The target is a roadblock/LC7 domain-containing protein from Psychrobacter.

Target sequence: MQRLKNIFSGPMGVDKLSAVGSSILALVQALTNEAHLTGCRSVILDVQDGKIMISAVPNQHQPMIVIIVTKQQVLLGQIMYGMNKTINHLTELDQQYNNK

Starting minibinder sequence: NNSSSSNILLFIIIRFDENGRPSRLYVVAQAPSLTVIYAYNVKTKTLFRRTIDEDGNEEDEEIEIDITDPLEVIQWAAQQAVEEVEEAEEEEQ

Folding the sequences together gives this model.
């Protein structure tokens, strides 16, 4: 738990965080295109103390960057299930409040 | 590493406006017994909280905070959301 909190401590602003995430996704997409694969969905960083998944959701009028922080033992299937569940919750919440 | 046994997922979600600037920030802590969502509107500087329990019951609340810097809001919300789901998971014991 302390490690999850520490990820966001420091001088990095939200604009820099989103720019770093977008740059990582763009670099990975260029790599997958060289391998003749299409549709990079996400990047997973497997570090000593946990996992960070970065995903772009290209849907809708307003794109989203999703950053997921988990402990090391959390499996990819659990992360993907949680992401789908969370996106559904946010979609419902936004519709209820007219996406304002 | 004195980790909890629960599989807690922390989501930081940044939604952008037409100019490519952050417009909405979501912090979500997800555990088996409770999901906590903090939604921050960068333009209006309003913070909303939704909880969803394991039965699907939803509770909504507007949160009054003194913090307006988006990064500080994310840090505060992440700490709060994780603490709330950890507390809910401990009650399962």
């Amino acid at each position: 738990m302390q490690r999850l909190k520490n990820i966001f401590s420091g001088p990095m602003g939200v604009d820099k965080l989103s720019a770093v995430g977008s740059s990582i996704l763009a670099l990975v997409q260029a790599l997958t295109n060289e391998a003749h694969l299409t549709g990079c969905r996400s990047v997973i960083l497997d570090v000593q103390d946990g996992k960070i998944m970065i995903s772009a959701v290209p849907n809708q009028h307003q794109p989203m960057i999703v950053i997921i922080v988990t402990k090391q033992q959390v499996l990819l299937g659990q992360i993907m299930y949680g992401m789908n569940k969370t996106i559904n919750h946010l979609t419902e919440l936004d519709q209820q409040y007219n996406n304002k | 590493n004195n980790s909890s046994s629960s599989n807690i997922l922390l989501f930081i979600i940044i939604r952008f406006d037409e100019n490519g600037r952050p417009s909405r920030l979501y912090v979500v802590a997800q555990a088996p017994s409770l999901t906590v969502i903090y939604a921050y509107n960068v333009k209006t500087k309003t913070l909303f909280r939704r909880t969803i329990d394991e039965d699907g019951n939803e509770e909504d609340e507007e949160i009054e905070i003194d913090i307006t810097d988006p990064l500080e809001v994310i840090q505060w919300a992440a700490q709060q959301a994780v603490e709330e789901v950890e507390e809910a998971e401990e009650e399962e014991q």

All structures and binding effects here are computed, not measured.

## Mutant 1

Problem: What do the swaps R15E/N41D/Q79E do to the starting binder, our first incumbent?

Solution: The mutant is predicted to bind worse. On the binder's first strand, R15 forms a salt bridge with target D94. Glutamate still packs against target Q62 and M64 but puts a negative charge beside D94, a likely penalty. The other swaps remove only glancing contacts. The incumbent stays.

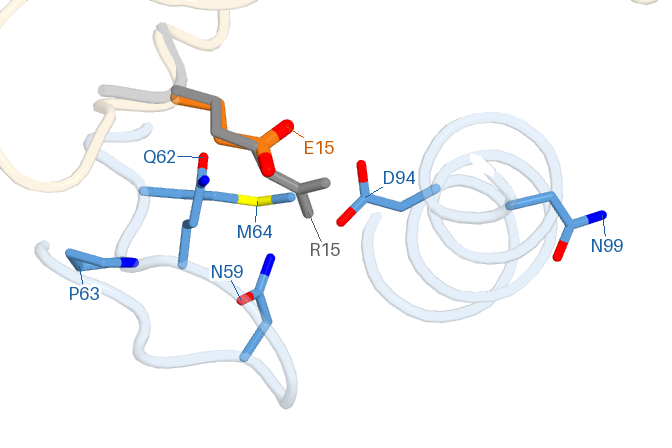
R15E near target Q62, M64 and D94, with the old side chain gray, the new one orange and target residues blue. In every panel, a dashed line is a polar contact in that particular model; the text goes by what most predictions agree on, which may be fewer bonds.

## Mutant 2

Problem: How does R15V/D60L fare?

Solution: Predicted affinity is lower, so neither swap is kept. Valine preserves the packing at binder position 15 but cannot pair with target D94, suggesting that losing the attraction matters even without repulsion. Binder position 60, on strand 5, remains marginal, while binder Q30 loses its hold on target G82.

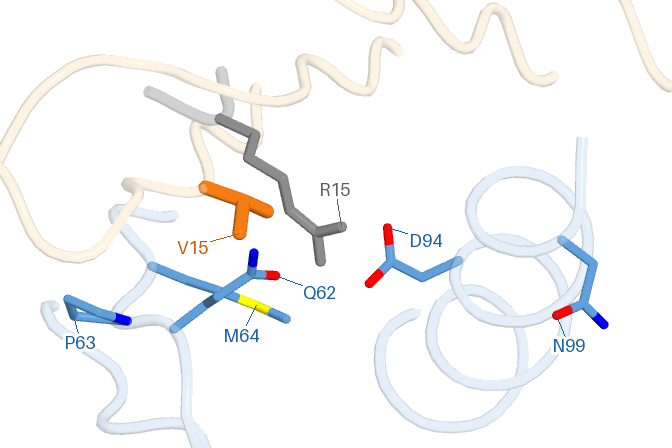
R15V beside target Q62, M64 and D94.

## Mutant 3

Problem: What follows from S3T/L9Y?

Solution: This mutant is predicted to bind far more weakly and is dropped. In the incumbent, loop residue S3 grazes target K71, and L9 on strand 1 rests against target T70 and I79. Tyrosine may be too bulky there, but the mutant cannot be placed reliably enough to tell.

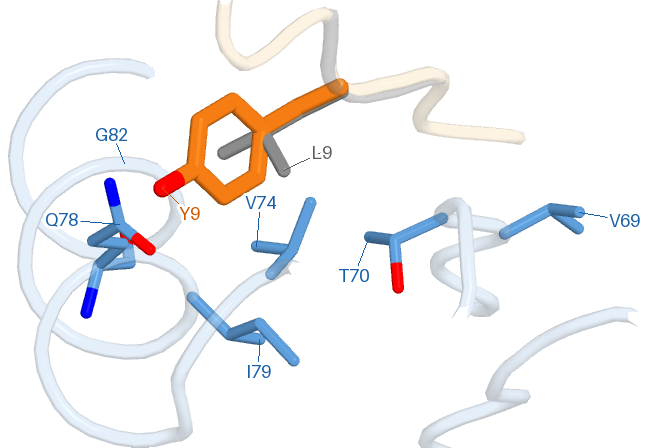
L9Y overlaid on the incumbent's pose, near target T70, V74 and I79.

## Mutant 4

Problem: What is the effect of S6D/L9I/V82L?

Solution: It is predicted to bind better and becomes the incumbent. Binder loop residue S6 has no stable partner, whereas aspartate forms a salt bridge with target K71 and a hydrogen bond with Q73. Binder I9 keeps target T70 and trades I79 for V74. On the binder's helix, position 82 moves from target M1 to L4. Both charge pairing and hydrophobic fit could contribute.

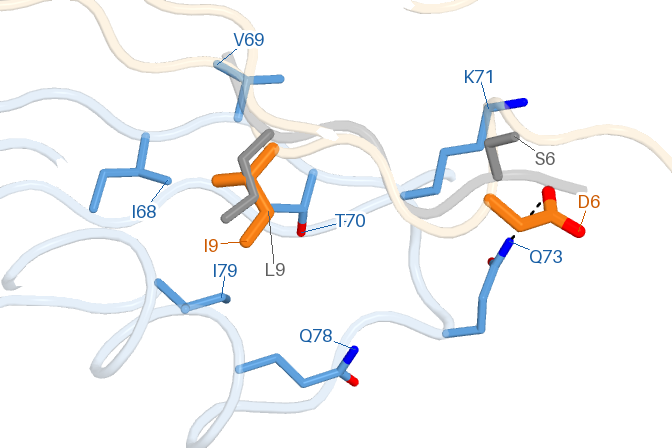
L9I and S6D with target T70, K71, Q73 and I79.

## Mutant 5

Problem: How does D6W/D60E compare with the incumbent?

Solution: It is predicted to bind more weakly and is set aside. Tryptophan gives up the salt bridge to target K71 and the hydrogen bond to Q73, and its large ring only brushes the surface. That seems the likelier cause, since binder E60 retains the aspartate's hydrogen bond and packing with target Y97.

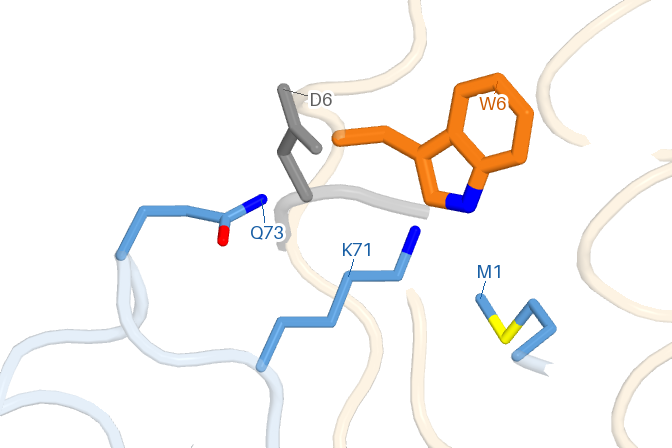
D6W near target M1, K71 and Q73.

## Mutant 6

Problem: What happens with D6N/I12W?

Solution: Predicted affinity is much lower, and the incumbent stands. Binder N6 hydrogen-bonds to target K71 and Q73 but lacks the charge for a salt bridge. On strand 1, W12 keeps the backbone bond to target I67 and contact with F8, and also reaches target L4. Its bulk may strain the paired strands, though the swaps' effects cannot be separated.

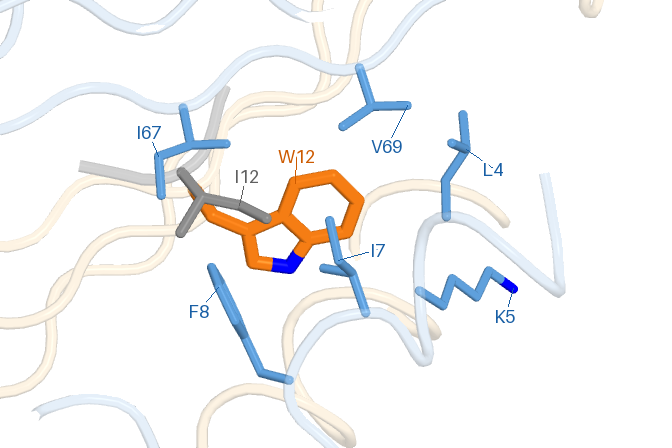
I12W among target L4, F8 and I67.

## Mutant 7

Problem: Where does L10V/E83K lead?

Solution: The mutant is predicted to bind much worse and is discarded. Binder V10, on strand 1, keeps the backbone hydrogen bond to target V69 and adds contact with L4. Helix position 83 has no lasting target contact either way. Binder F16 stops packing against target P63, but the contacts do little to explain so large a drop.

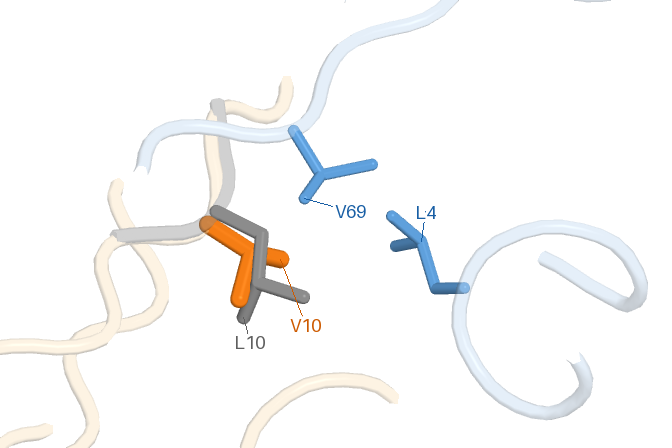
L10V beside target L4 and V69.

## Mutant 8

Problem: What comes of L10M/I12T/Q75Y?

Solution: Predicted affinity is far lower, so nothing carries forward. The incumbent's L10 and I12 pair with the backbone of target V69 and I67, and its helix residue Q75 hydrogen-bonds to the backbone of target F8. Polar threonine may suit the F8 ring less well than isoleucine does, but there is no trustworthy model of the mutant complex to check.

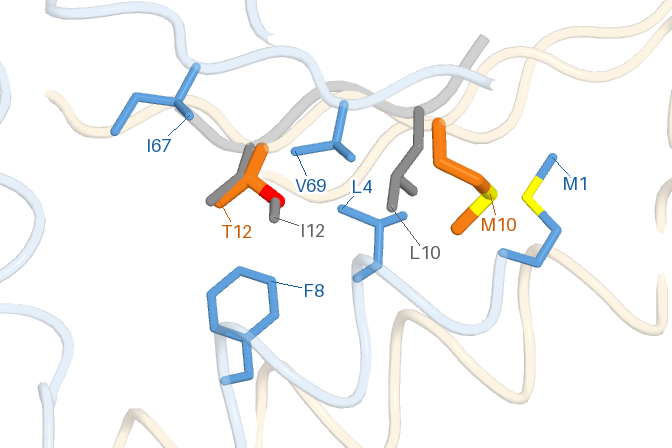
I12T and L10M with target F8, I67 and V69.

## Mutant 9

Problem: How does the binder respond to D6Q/D60R/L71Y?

Solution: It is predicted to bind worse, and the incumbent remains. On the helix, Y71 replaces light contacts with packing along target G10 to G13 and hydrogen bonds to the backbone of F8 and G10. However, binder Q6 loses the salt bridge to target K71, binder S5 loses its hydrogen bond to that lysine, and binder R60 lets go of target Y97. These losses may outweigh the gains.

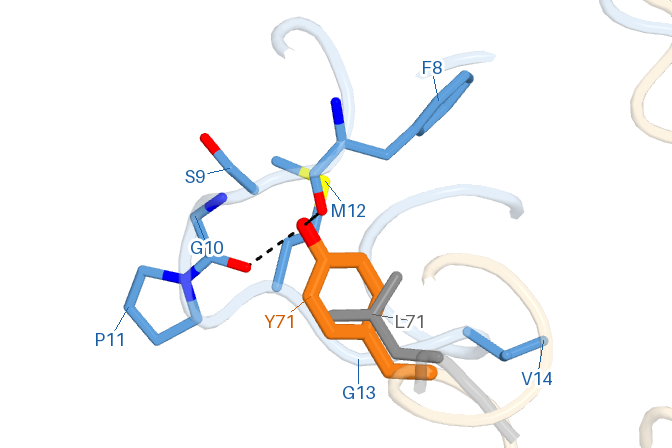
L71Y alongside target F8 through V14.

## Mutant 10

Problem: What does I12V/F16Q/I52V do?

Solution: This mutant is predicted to bind much more weakly and is not kept. Binder V12 and V52 still meet target F8 and H89, respectively. On strand 1, Q16 retains the backbone bond to target P63 but loses the ring's packing against S18, P63 and I65. Losing that nonpolar cover is a plausible cause, though the smaller valines may contribute.

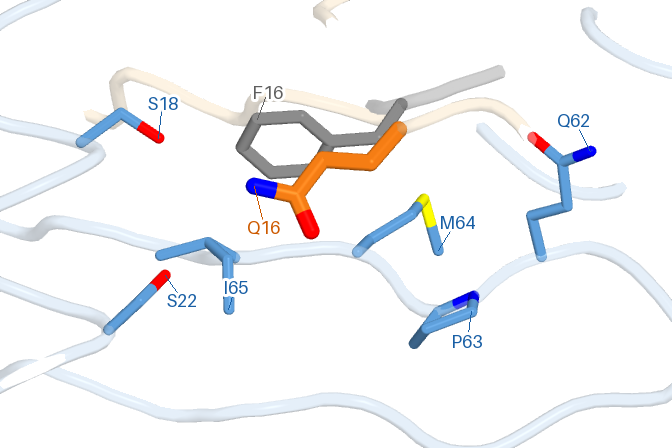
F16Q near target S18, P63 and I65.

## Mutant 11

Problem: How does F11M/E84Q fare?

Solution: Predicted affinity is higher, and both swaps join the incumbent. On strand 1, M11 meets the same target residues as phenylalanine: I68, G82, M83 and T86. A flexible chain may fit this space between strand and helix more easily. Binder position 84 has no stable target contact, though removing its charge could matter. Elsewhere, binder R50 gains a hydrogen bond to target H89, while binder D6 loses its salt bridge.

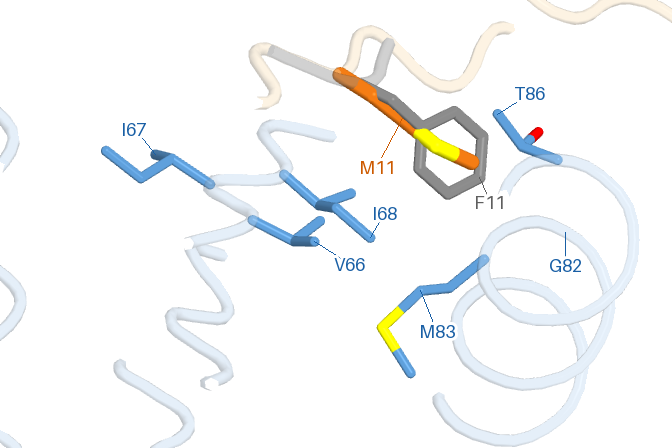
F11M among target I68, G82, M83 and T86.

## Mutant 12

Problem: What happens with L71D/A78I?

Solution: The mutant is predicted to bind more tightly and takes over as incumbent. Both swaps lie on the binder's helix. D71 gives up target M12, keeps G13 and hydrogen-bonds to the backbone of V14. Binder I78 packs against target F8, which alanine scarcely reaches. An acceptor for the backbone and a larger nonpolar neighbor for the ring could each help. Binder D6 also regains its salt bridge.

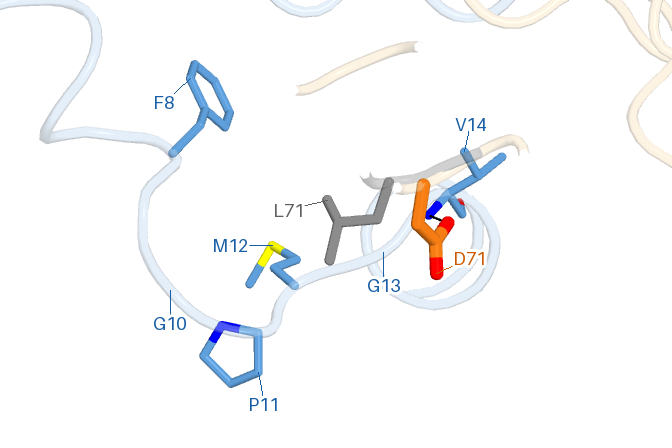
L71D beside target M12, G13 and V14.

## Mutant 13

Problem: What is the effect of R15K/R21K/R24K?

Solution: Predicted affinity is about the same, so the incumbent stays. Binder K15 preserves the salt bridge to target D94. On strand 2, K24 loses the arginine's bridge to D94 but still holds target N98, and binder loop position 21 has no steady partner. One positive charge paired with D94 may be enough.

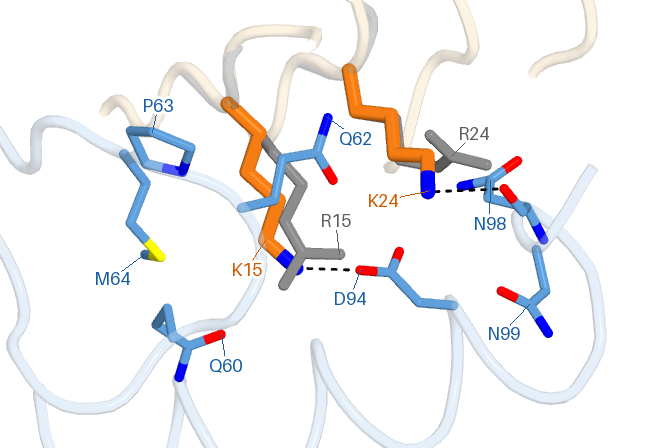
R15K and R24K with target Q62, D94 and N98.

## Mutant 14

Problem: What follows from I14A/L82Y/E86K?

Solution: It is predicted to bind far worse and is dropped. On strand 1, alanine keeps the backbone bond to target I65 but cannot reach target V14 and S18 as isoleucine does, probably leaving a gap. On the helix, binder Y82 trades target L4 and K5 for M1, which binder K86 now also touches. Binder I8 loses target L4 too, so the cost may be shared.

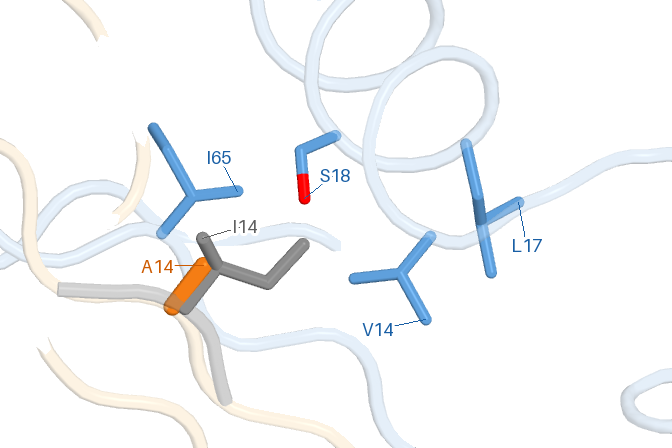
I14A near target V14, S18 and I65.

## Mutant 15

Problem: How does I52V/E58R compare with the incumbent?

Solution: The two are predicted to bind about equally well, and the incumbent is retained. On strand 4, V52 still contacts target H89. On strand 5, R58 turns a repulsion with target E92 into a salt bridge, while binder R50 loses its hydrogen bond to target Q96. These changes may cancel, or the new ion pair may add little in competition with water.

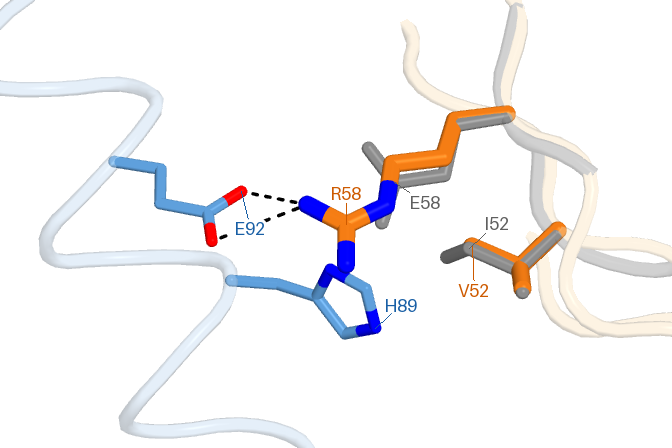
E58R and I52V facing target H89 and E92.

## Mutant 16

Problem: Where does I12V/D71V lead?

Solution: Predicted affinity is lower, and neither swap is adopted. Binder V12 keeps its contacts with target F8 and I67, though with less nonpolar surface. Binder V71 moves from target G13 to D15, and its side chain cannot hydrogen-bond to the backbone of target V14. Either change could account for the decline.

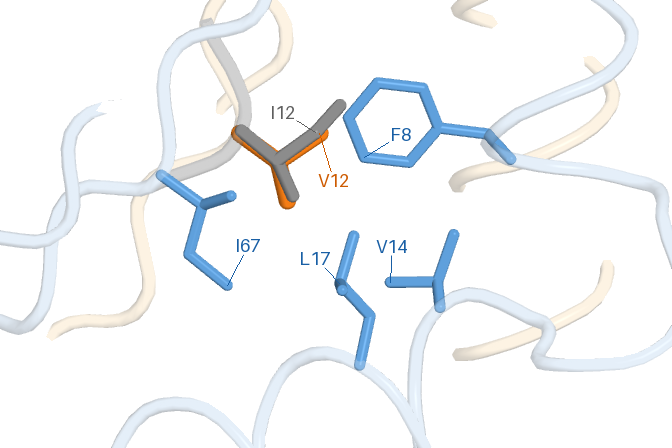
I12V among target F8, V14, L17 and I67.

## Mutant 17

Problem: What comes of N41D/E92A?

Solution: Predicted affinity is essentially unchanged, and the incumbent stands. On strand 3, D41 loses the asparagine's contact with target N98, while binder helix position 92 has no regular target partner in either form. Binder I37 and R50 also shed contacts around target H89 and L93, suggesting some tolerance at this edge.

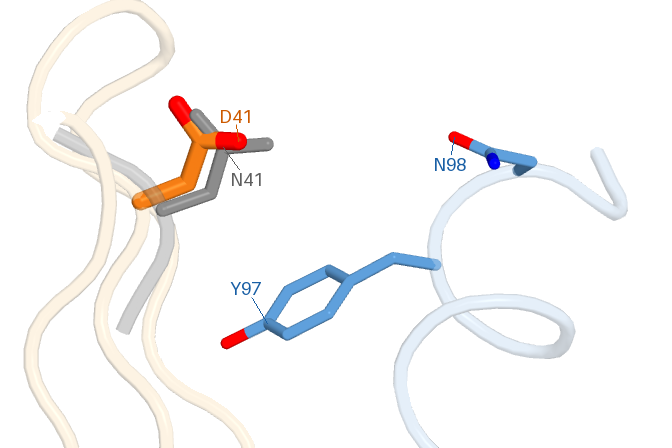
N41D near target Y97 and N98.

## Mutant 18

Problem: What does R15I/R24S do?

Solution: The mutant is predicted to bind more weakly and is set aside. Neither new side chain can form the arginines' salt bridges to target D94. The binder shifts, placing I15 against target V69, leaving S24 without a partner and breaking the hydrogen bond from binder Y26 to D94. Positive charge here appears to help position the binder.

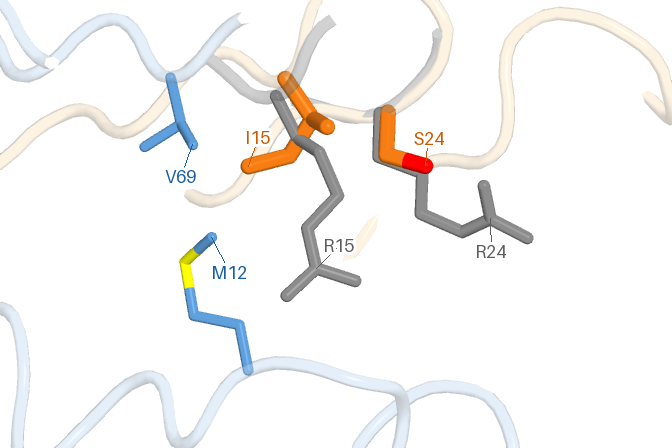
R15I and R24S with target M12 and V69, the incumbent overlaid on the mutant's pose.

## Mutant 19

Problem: How does I9L/R15E/D71Q fare?

Solution: It is predicted to bind worse, leaving the incumbent in place. Binder L9 keeps target T70 and exchanges V74 for I68. Binder E15 again sets like charges together at target D94, and binder Q71 touches target G13 but lacks the hydrogen bond to V14. Both polar changes echo earlier losses, although neither is tested alone.

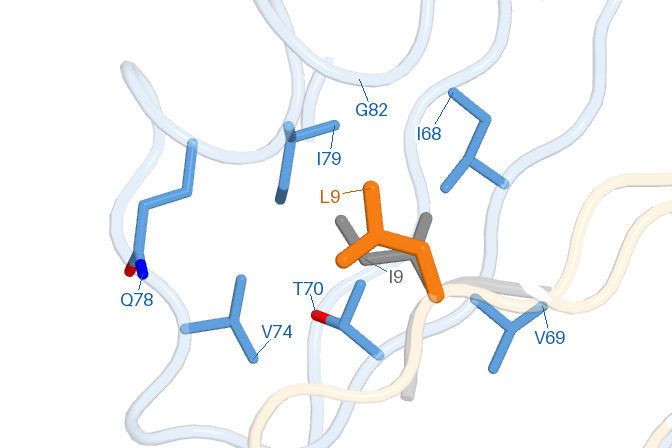
I9L beside target I68, T70 and V74.

## The resulting design

The best design is mutant 12, which carries S6D/L9I/F11M/L71D/A78I/V82L/E84Q and is predicted to bind far better than the start, with a confidently modelled interface.

Final sequence: NNSSSDNIILMIIIRFDENGRPSRLYVVAQAPSLTVIYAYNVKTKTLFRRTIDEDGNEEDEEIEIDITDPDEVIQWAIQQALEQVEEAEEEEQ

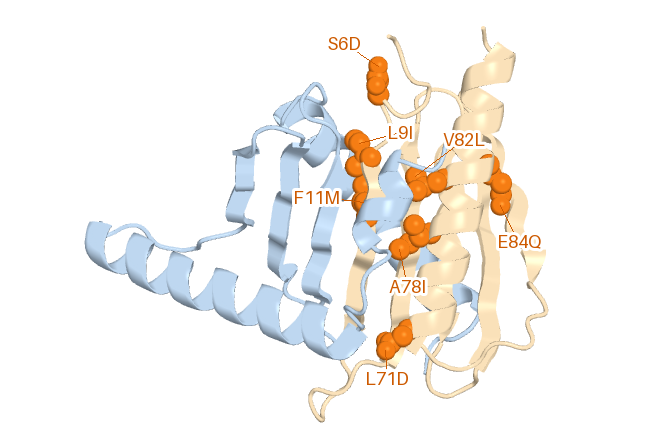
The final complex, with the target pale blue, the binder pale orange and side chains that differ from the start as orange spheres.

## What this target wants

The predictions favor a binder strand whose positions 10, 12, 14 and 16 pair with the backbone of target V69, I67, I65 and P63. Its preferred side chains are hydrophobic and closely sized: isoleucine at 9, 12 and 14, leucine at 10, methionine at 11 and phenylalanine at 16. On the binder's helix, they favor I78 against target F8 and L82 against target L4.

Around this core, they favor arginine or lysine at binder position 15 for target D94, aspartate at 6 for target K71 and Q73, and aspartate at 71 for the backbone of target V14.

Because the swaps come in groups, these preferences are inferences. The predictions argue against removing either aspartate, making binder position 15 neutral or acidic, putting large rings at 9 or 12, and using smaller or polar side chains at 12, 14 and 16.